Researcher: What is the target?

Modeller: It is eL31, a protein of the archaeal large ribosomal subunit. The site spans its N-terminal strand, neighboring strands and C-terminal tail.

Researcher: The binder is a nanobody, numbered sequentially rather than by an antibody scheme.

Target sequence: MEIVDEKFYTINLRDVWNAPRIKRAPKAVKLVKDFVKRRMKVDDVKISNAVNEEIWKRSIKKPPRKIKIRAVKDKEGQVIVFHPKGA

Starting nanobody: DVQLVESGGGLVQPGGSLRLSCAASGDISSFNVMGWYRQAPGKQRELVATIFRGGRTKYADSVKGRFTISRDNAKNTVYLQMNSLRPEDTAVYYCNALRVVDPDDIGSYWGQGTLVTVSS

The two are predicted to dock like this:
């Protein structure tokens, strides 16, 4: 892919804690995607397996209250979200 | 796997210049993003400069106009030309190379760093 932009974000996930426990991880994933769509002005955002696993890591526990991510945007307006150091 | 080795750091007086090199053990033409980051003692690592495969560059505001990133694919090397150096530029400088194919295929490689000290 031809990457033309990159951004680093720290995203507050505290609002997902208002949802029922079993819906919190899916809601956190959606919150991350919506945040990036809005900030990078794109419609197509994909999250790496590593970031997704961090959100789902403790299925009996709460998602992280904040998550640090790195995002790269290609020429077609597609964005991939992954960990700041990679993955 | 690709290894990155930074060089060119050292002690320089304020107003001086240094050129950092990041030599890769393999072909860098496949990397979508390469860049320089720095970490001063007690601080978080911060972006300094980014170069994209297409040649577009981006800089942190604190270094814009003073630093220039470039790449030489034939030599598998990325450079950071640092001019008009200031004491606040003192840090360990790290090179990063990123190969992103899709969300499940991301390669990220970091060098061990080179120390730049700007002091009179």

Modeller: Every structure here, and every gain, loss or tie, is computed rather than measured. Each variant is compared with the parent sequence, the best design so far.

Researcher: What does F52Y/V100Y do, in CDR2 and CDR3?

Modeller: Predicted affinity decreases. Binder Phe52 lies against target Ile3, Val4 and Asp5, and Val100 against Met1, Ile3 and Val72. With two tyrosines the pose shifts: Tyr52 moves to target Met1 and Glu2 and hydrogen-bonds to Ile3's backbone, Tyr100 moves to Ile80, and CDR1 loses its hold on Ile3. The added bulk may be responsible.

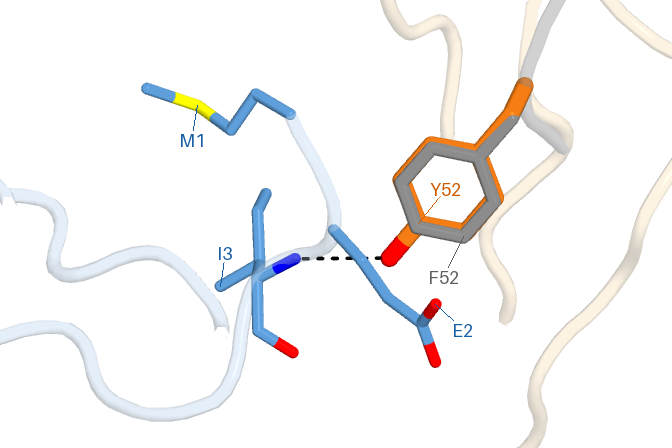
F52Y near target Met1, Glu2 and Ile3, with the old binder laid onto the new pose, the old side chain gray, the new orange and target residues blue. Dashes in these pictures mark polar contacts in a single prediction; a bond that most other predictions lack is treated as absent in the text.

Researcher: And V33Y/L98I, in CDR1 and CDR3?

Modeller: It is strongly disfavored by the calculation. Binder Val33 touches target Ile3 and Leu98 touches Phe82, but the variant has no reliable pose. Either the large ring or isoleucine's branching could disturb that packing.

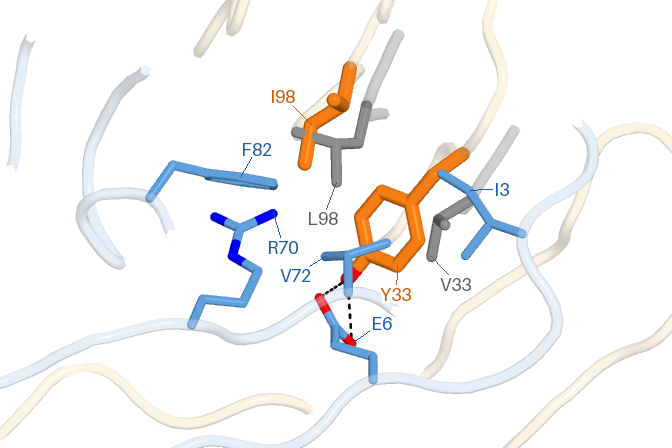
V33Y/L98I with target Ile3, Glu6, Arg70, Val72 and Phe82.

Researcher: What about V33H/R56Y, in CDR1 and CDR2?

Modeller: This is expected to hurt badly. It replaces the valine against target Ile3 and the arginine hydrogen-bonded to Val4's backbone, and no dependable pose emerges. A ring at binder position 33 may fit poorly, though neither variant isolates it.

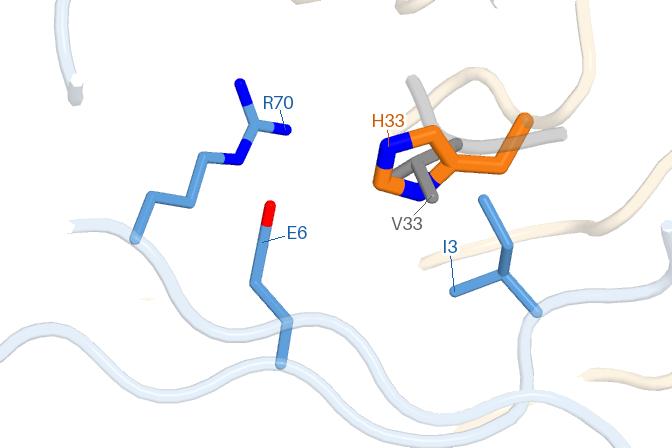
V33H with target Ile3, Glu6 and Arg70.

Researcher: How does V33L/D104N fare?

Modeller: Predicted affinity increases, making this the parent sequence. Binder Leu33 packs against target Glu6 instead of Ile3, while Asn104 in CDR3 keeps aspartate's hydrogen bond to target Asn49 without the charge. Either replacement could supply the gain.

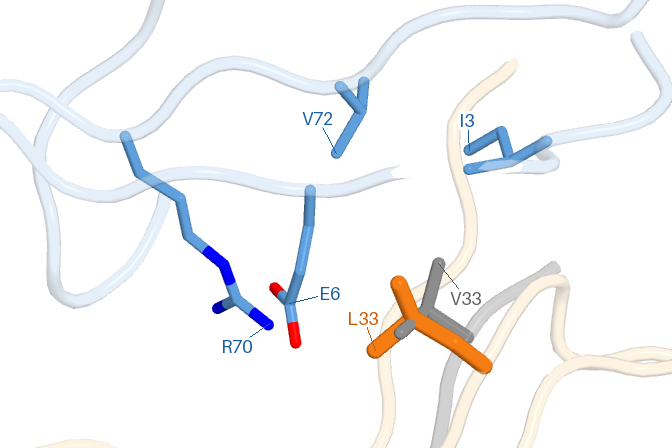
V33L with target Ile3, Glu6, Arg70 and Val72.

Researcher: And S30R/R56G?

Modeller: The calculation favors it, and both replacements carry forward. Neither serine nor arginine at position 30 in CDR1 makes lasting contact. Gly56 gives up arginine's packing and hydrogen bond with target Val4, while binder Lys58 gains a bond to Glu6's backbone. Perhaps glycine lets CDR2 settle differently.

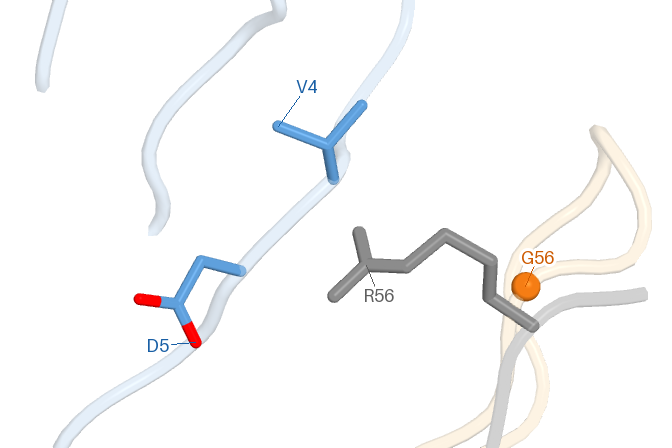
R56G with target Val4 and Asp5.

Researcher: What happens with L98M/N104K, both in CDR3?

Modeller: Predicted affinity decreases sharply. Binder Met98 keeps target Phe82 and also reaches Arg70, while Lys104 rests on Asn49 without the former hydrogen bond. That loss, or added positive charge near a lysine-rich surface, may contribute.

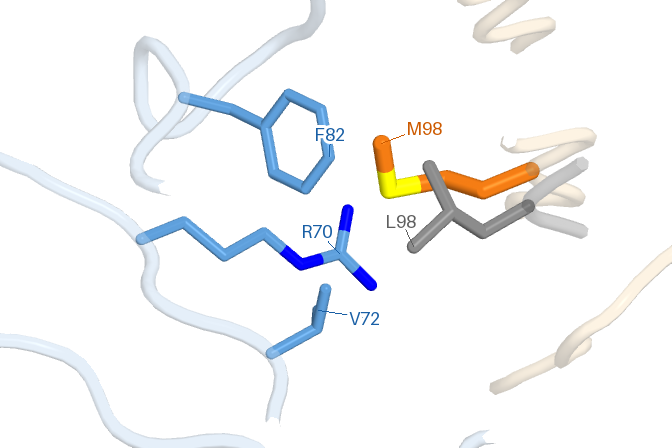
L98M with target Arg70, Val72 and Phe82.

Researcher: What of F52L/N96E, in CDR2 and CDR3?

Modeller: It is expected to hurt. Binder Leu52 keeps target Ile3 and Val4 but loses Asp5. Glu96 turns asparagine's hydrogen bond with target Arg70 into a salt bridge, yet sits near the negative Glu6. Repulsion may outweigh the bridge, and binder Thr50 and Trp110 also lose hydrogen bonds.

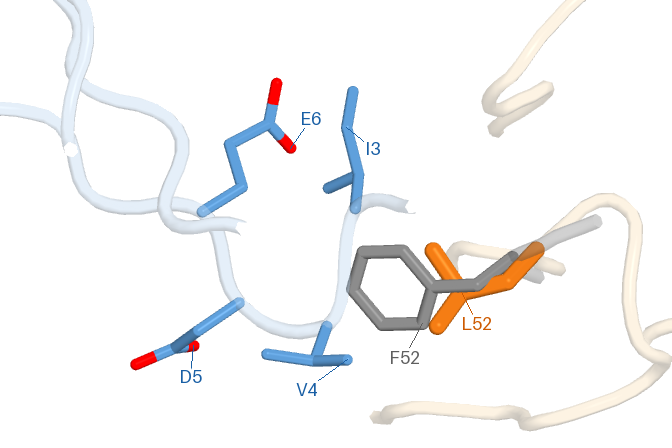
F52L with target Ile3, Val4, Asp5 and Glu6.

Researcher: And V100P/I106T, in CDR3?

Modeller: The calculation heavily disfavors it, yielding no trustworthy pose. In the parent sequence, Val100 covers target Met1 and Ile3, and Ile106 covers Phe82. Proline could distort the loop, and polar threonine may suit that hydrophobic patch poorly.

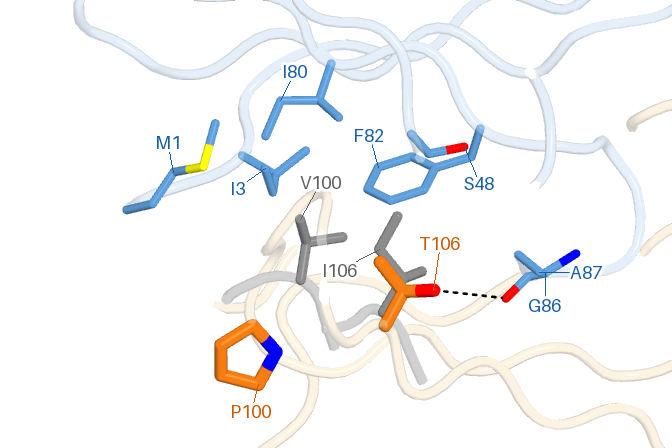
V100P/I106T with target Met1, Ile3, Ile80 and Phe82.

Researcher: What does T50F do alone, in CDR2?

Modeller: Predicted affinity decreases greatly. Threonine's hydrogen bond to target Glu6 gives way to ring packing. Binder Phe52 loses Asp5, and Lys58 loses its bond to Glu6's backbone, suggesting that the ring crowds its neighbors off the strand.

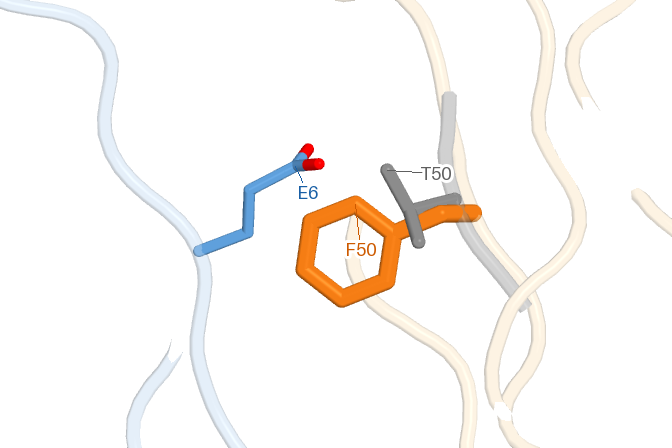
T50F with target Glu6.

Researcher: How about K58R/N104S, in CDR2 and CDR3?

Modeller: It is disfavored by the calculation. Binder Arg58 retains the salt bridge to target Asp5 but not lysine's bond to Glu6's backbone. Ser104 only grazes target Asn49, losing that hydrogen bond, although binder Pro103 gains a backbone-to-backbone bond there.

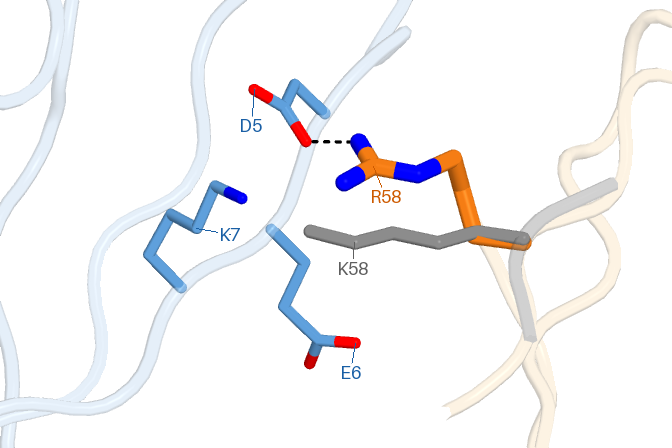
K58R with target Asp5, Glu6 and Lys7.

Researcher: And N104S/S108N, both in CDR3?

Modeller: This is expected to help and becomes the parent sequence. Position 104 again cedes its bond with target Asn49 to Pro103's backbone. Where binder Ser108 bonds to the backbone of target Lys85, Asn108 bonds to Arg70 and the backbones of Pro84 and Gly86. Its amide, both donor and acceptor, plausibly secures the tail. Since both variants share N104S, the comparison points toward Asn108 and away from Arg58.

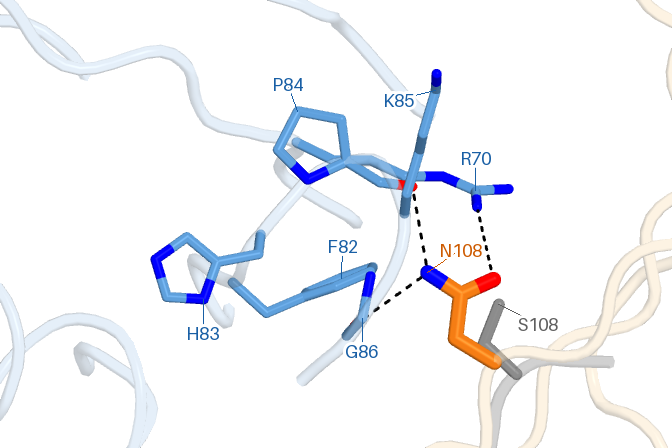
S108N with target Arg70, Pro84, Lys85 and Gly86.

Researcher: What about V101T/N108S, in the same loop?

Modeller: Predicted affinity decreases. Binder Val101 has no stable contact, and Thr101 merely brushes target Met1. Ser108 returns to Lys85's backbone, abandoning asparagine's network, which seems the likelier cause.

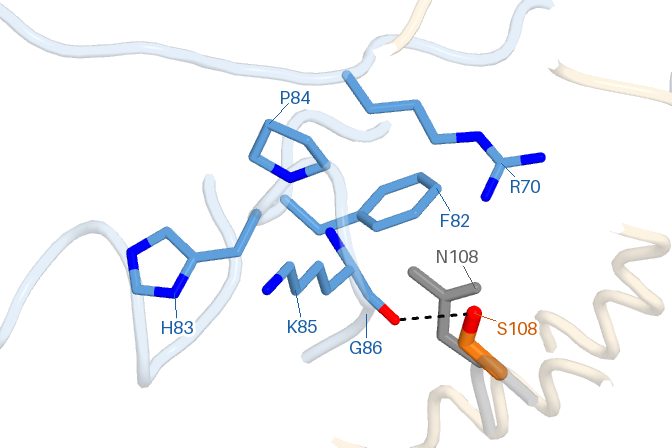
N108S with target Arg70, Pro84, Lys85 and Gly86.

Researcher: And F52K/I106V?

Modeller: Predicted affinity is about unchanged, so the parent sequence stays. Binder Lys52 trades phenylalanine's strand packing for a salt bridge with target Glu2, while the smaller Val106 preserves isoleucine's contacts with Phe82 and Ala87.

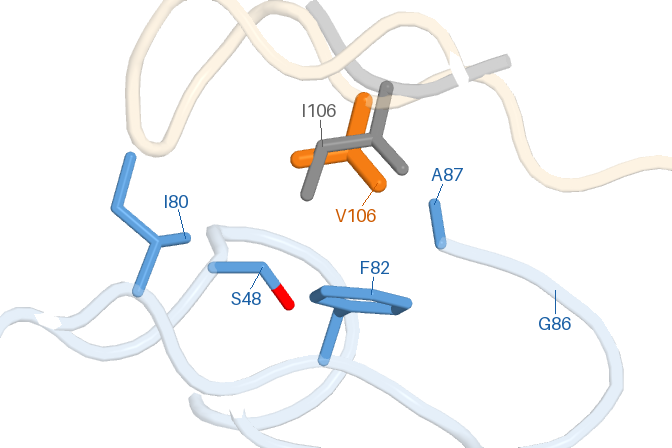
I106V with target Phe82, Gly86 and Ala87.

Researcher: How does N96Q/P103G fare, in CDR3?

Modeller: It is expected to hurt severely, and no credible pose results. Binder Asn96 bonds to target Arg70, while Pro103 lies against Lys46, Ser48 and Ile80. Glutamine may be too long, or glycine may remove both packing and loop stiffness.

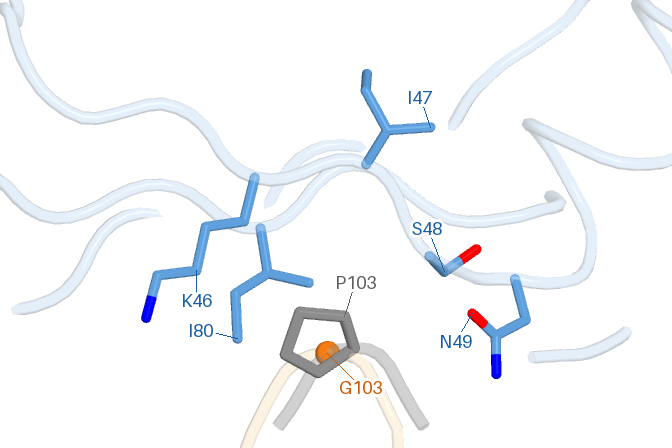
P103G with target Lys46, Ser48, Asn49 and Ile80.

Researcher: What does F52R do alone?

Modeller: The calculation is essentially neutral, and the parent sequence stands. Of phenylalanine's three partners, binder Arg52 keeps only target Ile3. New packing, including binder Leu33 on Ile3 and framework Tyr37 on Glu6, may compensate.

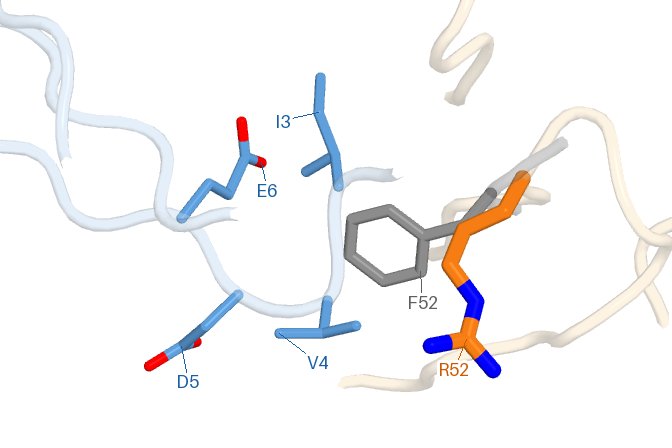
F52R with target Ile3, Val4, Asp5 and Glu6.

Researcher: And F52M?

Modeller: It is expected neither to help nor to hurt, and is not kept. Binder Met52 retains only target Val4, while Lys58 moves its backbone bond from Glu6 to Val4. The ring appears dispensable when neighbors can adjust.

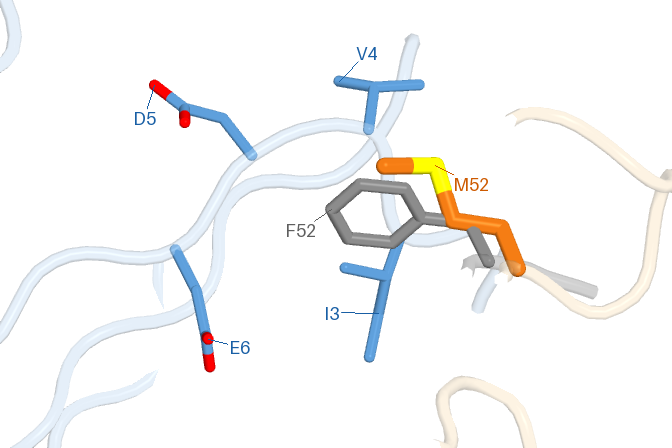
F52M with target Ile3, Val4, Asp5 and Glu6.

Researcher: What about T50V?

Modeller: It is favored by the calculation and carries forward. Binder Val50 loses threonine's hydrogen bond and scarcely meets target Glu6, while Tyr37 gains packing there. Valine matches threonine's shape, so beside T50F this suggests that size matters more than the hydroxyl, though contacts do not fully explain the gain.

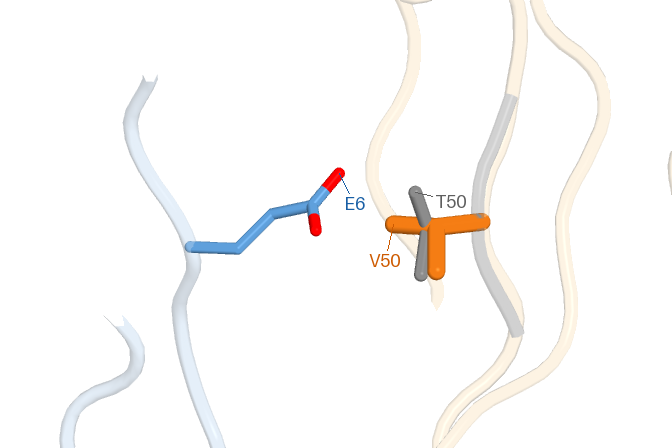
T50V with target Glu6.

Researcher: Which design is best overall?

Modeller: The one carrying S30R/V33L/T50V/R56G/N104S/S108N. Its predicted affinity is far above the start's, and its interface is modelled with confidence.

Final nanobody: DVQLVESGGGLVQPGGSLRLSCAASGDISRFNLMGWYRQAPGKQRELVAVIFRGGGTKYADSVKGRFTISRDNAKNTVYLQMNSLRPEDTAVYYCNALRVVDPSDIGNYWGQGTLVTVSS

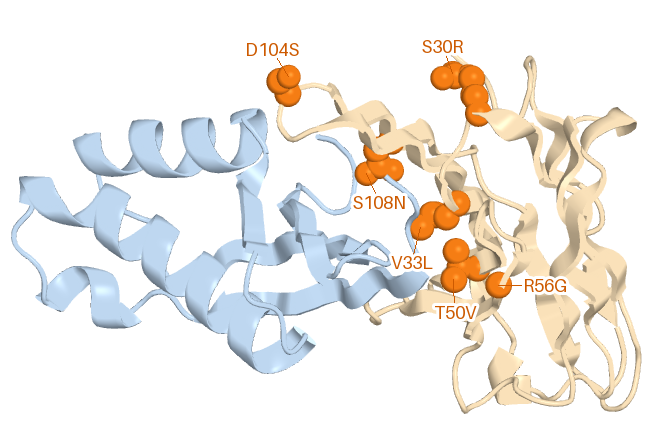
The whole final complex, target pale blue and binder pale orange, with side chains that differ from the start as orange spheres.

Researcher: So what does this target want from a binder?

Modeller: Along its N-terminal strand, the predictions favor binder Asn32 bonding to Met1's backbone, aliphatic Leu33 against Glu6, a compact valine at 50, and Lys58 pairing with Asp5. Position 52 accepts several long side chains. Target Arg70 is met by neutral hydrogen-bonding groups on binder Tyr37, Asn96 and Asn108, with Asn108 also holding the tail's backbone. Hydrophobic binder residues at 98, 100 and 106 cover target Ile3, Ile80 and Phe82, and Pro103 sits against Lys46 and Ser48.

The calculation argues clearly against a bulky ring at binder position 50. With less certainty, since these come in pairs, it argues against rings at 33, tyrosine or proline at 100, glutamate or glutamine at 96, glycine at 103, lysine at 104, threonine at 106, and exchanging Leu98 or Lys58.